The starting design is a nanobody directed at a bacterial protein containing a DUF309 domain.

Target sequence: MNEQKHAEFLEEFIECLNSKRYYDAHEALEHIWFPRRFEDSDEIRLLKGFINASVSFELEMKGREESSKKVWKNYIKYRQLLYKVDSPHLNMYHSIARYIDSVKI

Starting nanobody: QVQLQESGGGLVQAGGSLRLSCAASERGFFTNDAGWYRQAPGKEREFVATIEGDGTTYYADSVKGRFTISRDNAKNTVYLQMNSLKPEDTAVYYCAALLDEGGIYKAYWGQGTQVTVSS

The two are predicted to dock like this:
Amino acid sequence: MNEQKHAEFLEEFIECLNSKRYYDAHEALEHIWFPRRFEDSDEIRLLKGFINASVSFELEMKGREESSKKVWKNYIKYRQLLYKVDSPHLNMYHSIARYIDSVKI
Amino acid sequence: QVQLQESGGGLVQAGGSLRLSCAASERGFFTNDAGWYRQAPGKEREFVATIEGDGTTYYADSVKGRFTISRDNAKNTVYLQMNSLKPEDTAVYYCAALLDEGGIYKAYWGQGTQVTVSS
């Protein structure tokens, strides 16, 4: 696992969120999550949570409110993993979660 | 509680074929992403093939064109058809699957099946 590449995708995710490019945001994290999705890892599950948040925003922009709400509920469940993850990227995960929550509030 | 069981491994000569099966103990288990990984002695476990919930498939470059992943949801089974086998395909092959448990995906693994390709 290349930690520099991991961080670059996280930064790309943040940039896409800031630009309201939610489809592109989810693709950025898919580069991390997709090849590792079968790992028994709270960090990888947390990334799926962030992907769900971005998908929720995209669905809301397309007028698909009910689907957006369903995926948001999944993000809320995944977000609880913040308190369990041990990672060199943990500060970025807290910043991402804070940003995501601010978009909905 | 959920068990994945691989079968269909064995000894085969180079150029031969084998079909691996991965059966789940419960209905609906393979409605999401599933895949095959392999591990040769002294090496890390590596990706072989996956099939997504919508049926989209992905393959490692080393097996593309020779291996085919498929799924039969009625039988709760995922398959790996392996053709034109090479000695470098020798490994323990593992089945993996994602199960949606209340909106969170969890990963499950089988115990593995040995594939040995002789020259």
């Amino acid at each position: 696992m290349n930690e520099q590449k991991h961080a670059e995708f996280l930064e790309e995710f943040i940039e896409c969120l800031n630009s309201k490019r939610y489809y592109d945001a989810h693709e950025a994290l898919e580069h991390i999550w997709f090849p590792r999705r079968f790992e028994d890892s709270d960090e990888i599950r947390l990334l799926k949570g962030f992907i769900n948040a971005s998908v929720s925003f995209e669905l809301e922009m397309k007028g698909r409110e009910e689907s957006s709400k369903k995926v948001w509920k999944n993000y809320i469940k995944y977000r609880q993993l913040l308190y369990k993850v041990d990672s060199p990227h943990l500060n970025m995960y807290h910043s991402i979660a804070r940003y995501i929550d601010s978009v909905k509030i | 509680q959920v068990q994945l069981q691989e079968s269909g491994g064995g000894l085969v000569q180079a150029g031969g074929s084998l079909r691996l099966s991965c059966a789940a103990s419960e209905r609906g288990f393979f409605t999401n992403d599933a895949g095959w990984y392999r591990q040769a002695p002294g090496k890390e476990r590596e990706f072989v093939a996956t099939i997504e919930g919508d049926g989209t498939t992905y393959y490692a470059d080393s097996v593309k064109g020779r291996f085919t992943i498929s799924r039969d949801n009625a039988k709760n089974t995922v398959y790996l058809q392996m053709n034109s086998l090479k000695p470098e395909d020798t490994a323990v092959y593992y089945c993996a699957a994602l199960l949606d448990e209340g909106g969170i995906y969890k990963a499950y693994w089988g115990q593995g099946t040995q594939v040995t390709v002789s020259s």

All structures and binding outcomes here are computed, not measured. Residues are numbered sequentially along each chain, without an antibody numbering scheme.

The binder surrounds target Phe38 with Tyr37 and Trp109 from its framework, Thr50 from CDR2, and Ala96, Leu98 and Ala107 from CDR3. Next door, target Arg37 forms a salt bridge with binder Asp33 and a hydrogen bond with binder Thr50. The binder's Glu52 and Tyr58 rest against target Phe34, while its CDR3 residues Gly102, Ile104 and Tyr105 reach a helical patch made of target Lys48, Lys77 and Tyr78. This design is the first running best.

## Variant 1: Asp33Met

Is predicted binding to the target lower or higher after Asp33Met?

Much lower, so Asp33 stays. This CDR1 carboxylate pairs with the positive charge of target Arg37. Methionine is longer and neutral, and with it the binder finds no reliable placement. Loss of the salt bridge is the likely cause.

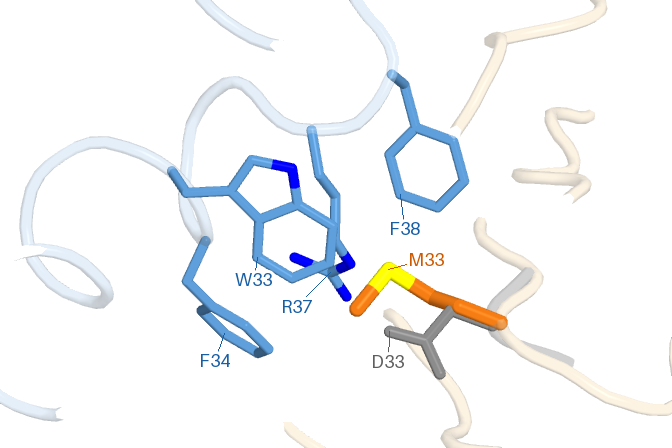
Asp33Met overlaid on the earlier pose near target Trp33, Phe34, Arg37 and Phe38, with the old side chain gray, the new one orange and target residues blue. Each close-up shows one of several predicted models, with close polar atoms joined by dashes; only those that persist from model to model count as bonds in the text.

## Variant 2: Gly103His/Ile104Val

Does Gly103His/Ile104Val leave predicted binding unchanged?

No, it falls sharply, and neither change is kept. In CDR3, Gly103 grazes target Asn74 and Tyr78, and Ile104 lies against target Lys77 and Tyr78. The variant's pose is uncertain. Histidine may crowd the loop, or the shorter valine may give up packing, but the two effects cannot be separated here.

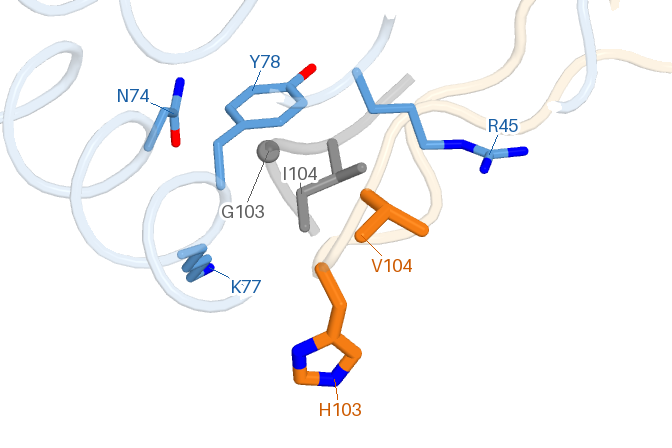
Gly103His/Ile104Val overlaid on the earlier pose, with target Arg45, Asn74, Lys77 and Tyr78.

## Variant 3: Ala97Phe/Leu98Gln

Does Ala97Phe/Leu98Gln lose or gain predicted affinity relative to the running best?

It loses a great deal and is dropped. Leu98 in CDR3 nestles among target Trp33, Arg37 and Phe38, while binder Ala97 only brushes Phe38. No dependable pose emerges afterward. A polar glutamine may suit those aromatic rings poorly, and phenylalanine may not fit where alanine does.

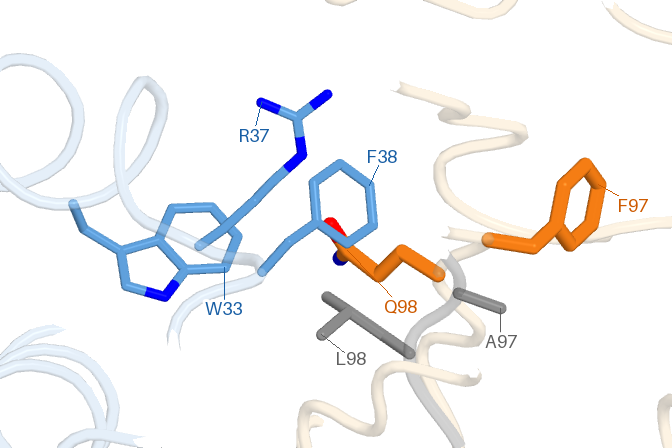
Ala97Phe/Leu98Gln with target Trp33, Arg37 and Phe38.

## Variant 4: Tyr105Leu/Ala107Gly

Weaker or stronger in the prediction: the binder with Tyr105Leu/Ala107Gly?

Far stronger, and it becomes the running best. In CDR3, Leu105 gives up the tyrosine's packing against target Lys48 but keeps the backbone hydrogen bond to target Tyr78. Gly107 trades alanine's contact with target Phe38 for light touches along target residues 37 to 40 and Arg45.

Elsewhere, binder Asp33 now meets target Phe38 and binder Lys106 meets target Arg45, while binder Tyr58 leaves target Phe34. Smaller side chains may let the loop settle more comfortably, though neither change can take the credit alone.

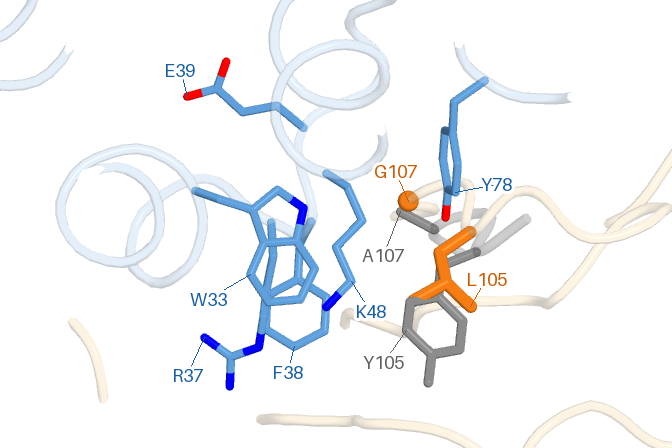
Tyr105Leu/Ala107Gly with target Trp33, Arg37, Phe38, Glu39, Lys48 and Tyr78.

## Variant 5: Gly35Asp/Leu105Val

Is Gly35Asp/Leu105Val predicted to be better, worse or tied?

Far worse, so the running best stands. Gly35 in CDR1 skims target Phe38, and the backbone of Leu105 bonds to target Tyr78. The variant cannot be placed with confidence. Aspartate may bury a charge beside the phenyl ring, and valine, branched close to the backbone, may distort CDR3.

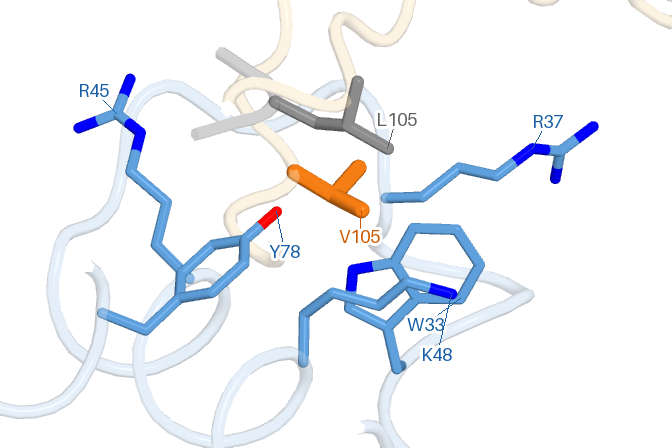
Leu105Val overlaid on the earlier pose, with target Trp33, Arg37, Arg45, Lys48 and Tyr78.

## Variant 6: Gly103Trp/Gly107Phe

Is computed binding lower or higher after Gly103Trp/Gly107Phe?

Much lower, and both CDR3 glycines stay. Gly103 lies just within reach of target Asn74, Lys77 and Tyr78, and Gly107 skirts the target loop around Phe38. With the aromatic replacements, no clear pose forms. These light contacts may mark tight spaces, or places that need glycine's flexibility.

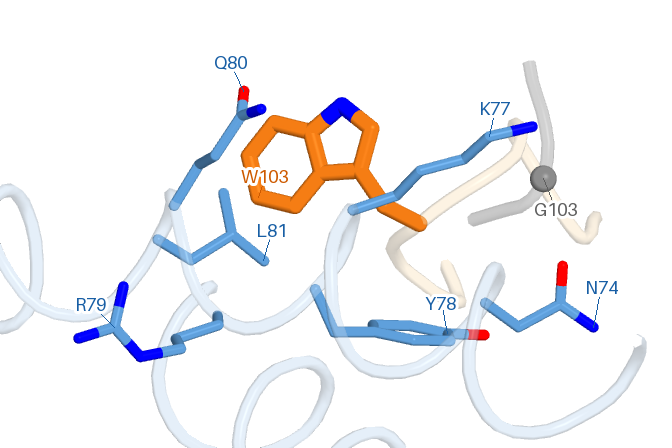
Gly103Trp overlaid on the earlier pose, with target Asn74 and Lys77 through Leu81.

## Variant 7: Ile104Tyr

Does Ile104Tyr leave modelled binding unchanged?

No, it drops steeply, so Ile104 remains. This CDR3 isoleucine offers a compact, nonpolar surface to target Lys77 and Tyr78. Tyrosine leaves the binding mode unresolved, which suggests that its long, rigid ring is the wrong shape for this patch.

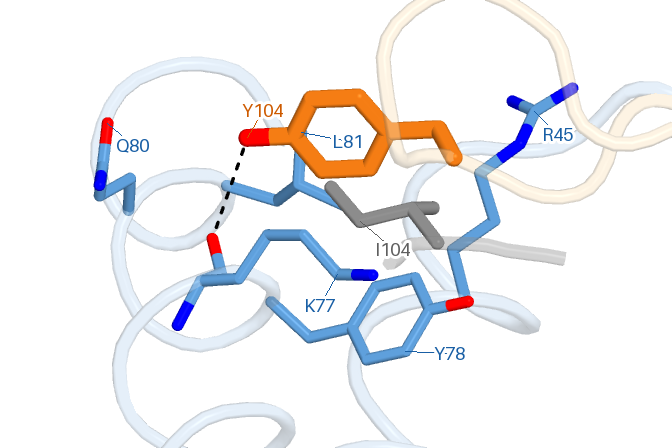
Ile104Tyr with target Arg45, Lys77, Tyr78, Gln80 and Leu81.

## Variant 8: Gly103Gln

Would you expect Gly103Gln to lose or gain affinity relative to the running best?

It is predicted to lose heavily and is set aside. Glycine's glancing contacts with target Asn74, Lys77 and Tyr78 give way to an uncertain pose. Unlike histidine and tryptophan, glutamine is tested alone here, so the loss belongs to position 103. The loop probably needs glycine's small size or its backbone freedom.

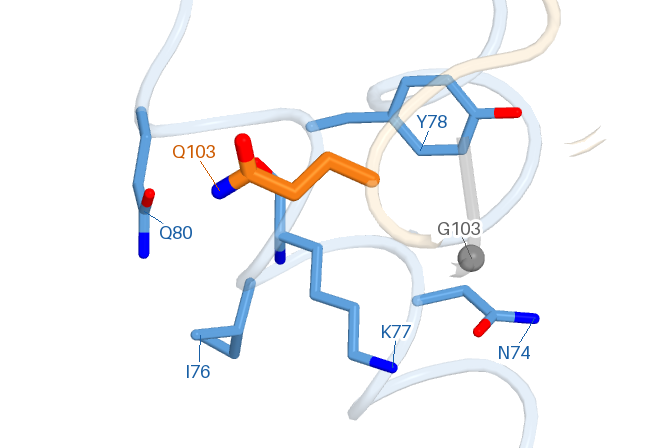
Gly103Gln overlaid on the earlier pose, with target Asn74, Ile76, Lys77, Tyr78 and Gln80.

## Variant 9: Ala34Thr/Leu105Phe

Weaker or stronger, as modelled: the binder with Ala34Thr/Leu105Phe?

Far weaker, and the pair is discarded. Position 34 in CDR1 only brushes target Phe38, before and after. Phe105 keeps the backbone bond to target Tyr78 and adds packing against target Lys48, as the original tyrosine does. The contacts do not explain the loss, and either change could be responsible.

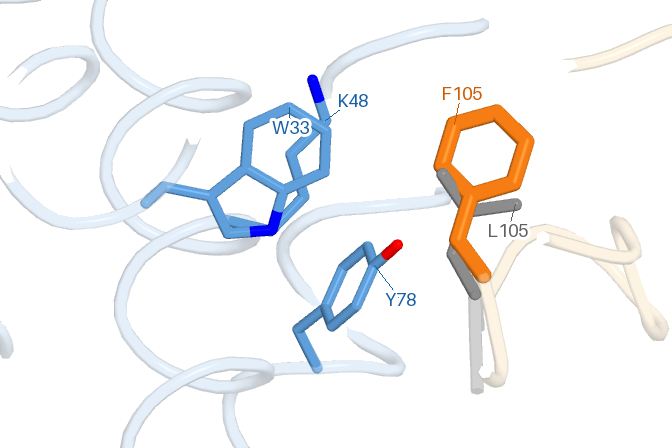
Leu105Phe with target Trp33, Lys48 and Tyr78.

## Variant 10: Leu99His/Lys106Arg

Which describes the prediction for Leu99His/Lys106Arg: better, worse or a tie?

Better, and both CDR3 changes enter the running best. Position 99 makes no consistent target contact with either side chain. Arg106 lies against target Arg45, as lysine does, and brings its positive charge close to that residue's own. Arginines can stack their flat ends despite repulsion, but the contacts do not establish why the pair helps or which change matters.

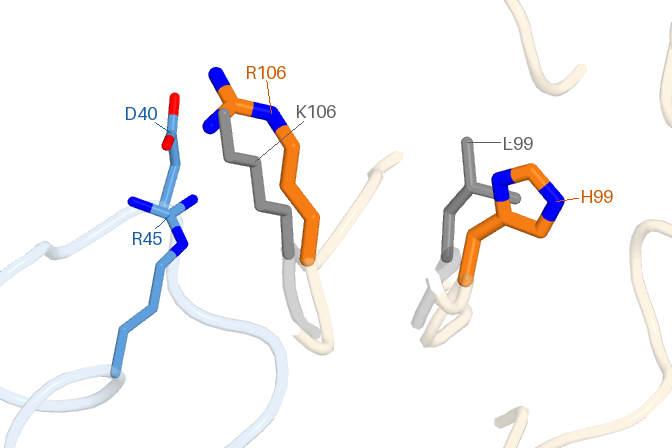
Leu99His/Lys106Arg with target Asp40 and Arg45.

## Variant 11: Leu105Lys

Is predicted binding lower or higher after Leu105Lys?

Lower, so leucine stays. Lys105 preserves the backbone bond to target Tyr78 and gains contact with target Lys48. A positive side chain near another lysine may cost more than the added packing returns.

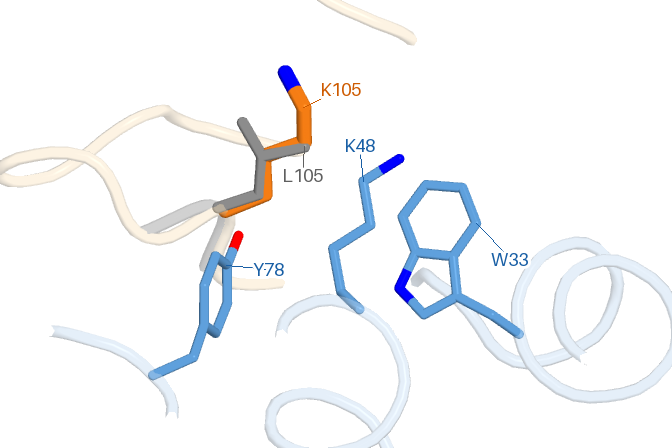
Leu105Lys with target Trp33, Lys48 and Tyr78.

## Variant 12: Glu52Leu

Does Glu52Leu leave computed binding unchanged?

No, it goes up, and Leu52 joins the running best. By this stage Glu52 in CDR2 only grazes target Phe34, whereas leucine sits firmly against it. A nonpolar side chain plausibly suits that ring better than a carboxylate does. Binder Thr50 also gains a hydrogen bond to target Arg37 and loses its packing with target Phe38.

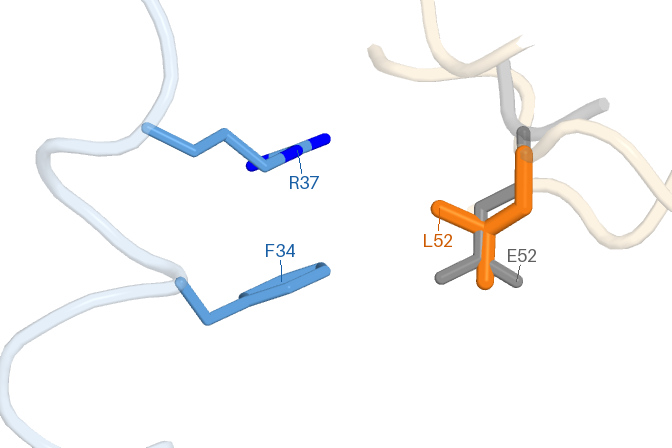
Glu52Leu with target Phe34 and Arg37.

## Variant 13: Leu98Glu/Leu105Phe

Can you tell whether Leu98Glu/Leu105Phe loses or gains predicted affinity?

It loses a great deal, so both leucines remain. In the running best, Leu98 fits against target Trp33, Arg37 and Phe38, and Leu105 now also touches Trp33 while bonding to target Tyr78. The variant has no trustworthy pose. Burying glutamate among aromatic rings is probably costly even with Arg37 nearby, and Phe105, also present in variant 9, may contribute.

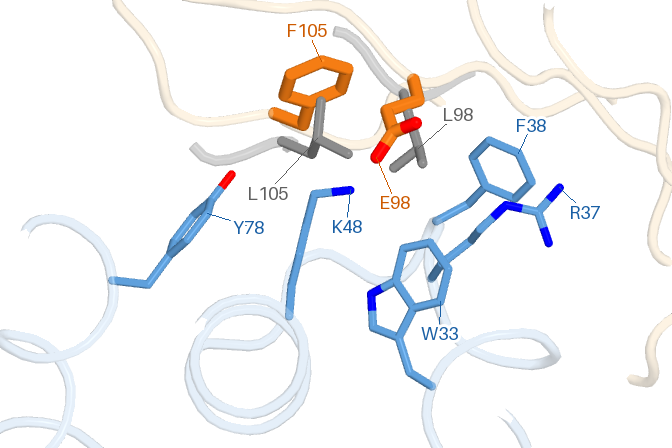
Leu98Glu/Leu105Phe with target Trp33, Arg37, Phe38, Lys48 and Tyr78.

## Variant 14: Gly102Ala

Is the binder with Gly102Ala predicted to be weaker or stronger?

Neither: it is about the same, and the running best keeps glycine. This CDR3 position hydrogen-bonds to target Lys77 through its backbone, which alanine does too. The added methyl group appears to matter little.

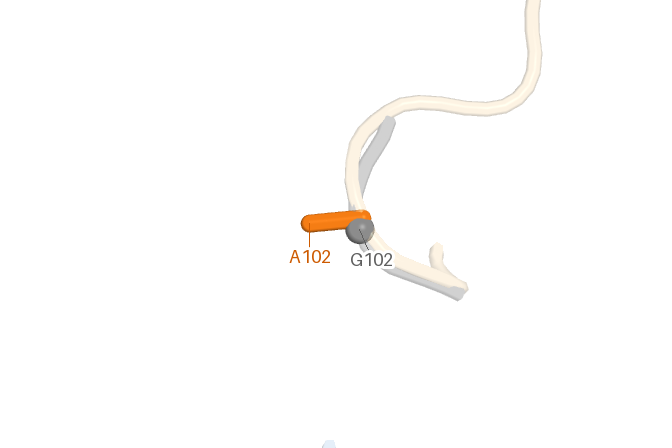
Gly102Ala, with no target residue close enough to be drawn.

## Variant 15: Ala96Asn/Leu98Ile

Better, worse or tied: how is Ala96Asn/Leu98Ile expected to bind?

Far worse in the prediction, and neither change is kept. Both original CDR3 residues press on target Phe38, with Leu98 also reaching target Trp33 and Arg37. The variant settles into no convincing pose. Asparagine adds bulk and polarity beside the ring, while isoleucine shifts a branch point, and either could spoil a close fit.

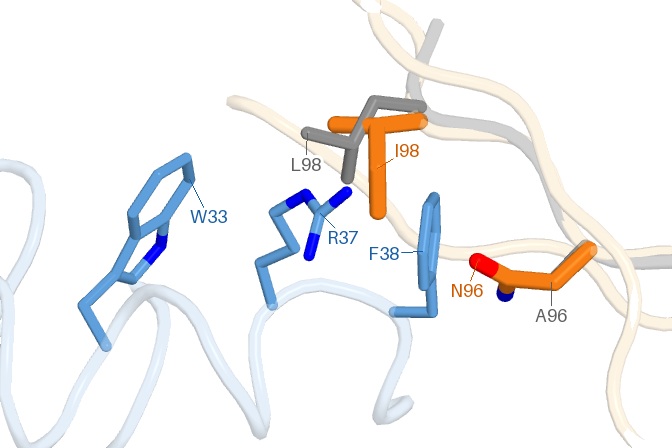
Ala96Asn/Leu98Ile overlaid on the earlier pose, with target Trp33, Arg37 and Phe38.

## Variant 16: Asp33Ser/Ala97Ser

Is modelled binding lower or higher after Asp33Ser/Ala97Ser?

Much lower, leaving the running best in place. Binder Asp33 contacts target Phe38 and forms the salt bridge with target Arg37, whereas binder Ala97 scarcely meets Phe38. The variant's placement is uncertain. Serine, like methionine, lacks the negative charge, so the missing bridge is the likeliest cause, although Ala97Ser may play a part.

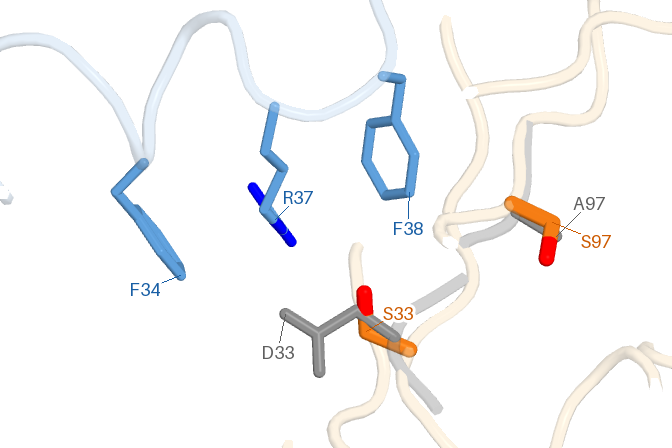
Asp33Ser/Ala97Ser overlaid on the earlier pose, with target Phe34, Arg37 and Phe38.

## What the target wants from a binder

The best design of the series is variant 12, carrying Glu52Leu/Leu99His/Tyr105Leu/Lys106Arg/Ala107Gly. It is predicted to bind far better than the start, with a confidently modelled interface.

Its sequence: QVQLQESGGGLVQAGGSLRLSCAASERGFFTNDAGWYRQAPGKEREFVATILGDGTTYYADSVKGRFTISRDNAKNTVYLQMNSLKPEDTAVYYCAALHDEGGILRGYWGQGTQVTVSS

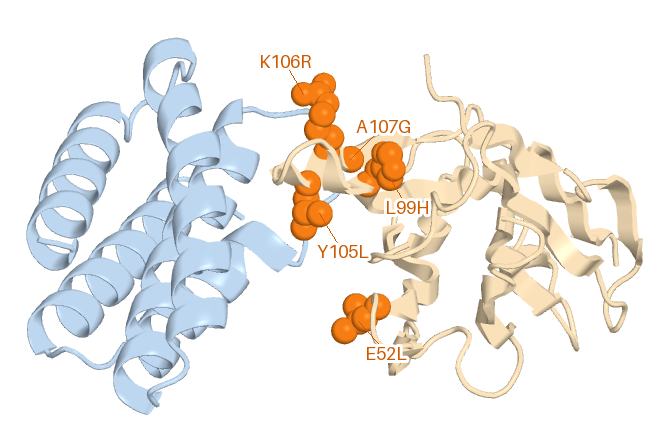
The whole final complex, with the target pale blue, the binder pale orange and side chains that differ from the start as orange spheres.

The predictions favor a binder built around target Arg37 and Phe38. The arginine takes a negative charge from binder Asp33 and a hydrogen bond from binder Thr50. The phenyl ring sits among the binder's aromatic Tyr37 and Trp109, small Ala96 and nonpolar Leu98, with Trp109 also bonding to the Phe38 backbone.

Around this core, they favor medium-sized aliphatic side chains on the binder: Leu52 against target Phe34, Ile104 against target Lys77 and Tyr78, and Leu105 against target Trp33. Binder positions 102 and 105 add backbone hydrogen bonds, and 102 accepts glycine or alanine. Glycine is favored at 103 and, on the evidence of paired changes only, at 107. Arg106, which comes with His99, forms a salt bridge with target Asp40 in the final model.

The predictions argue against removing the charge at binder position 33, enlarging 103, or placing tyrosine at 104 or lysine at 105. Paired changes also caution against new polar or bulky groups around target Phe38 and aromatic rings at binder position 105. Added contact alone is a poor guide, since every side chain at 105 that reaches target Lys48 belongs to a design ranked below its leucine counterpart.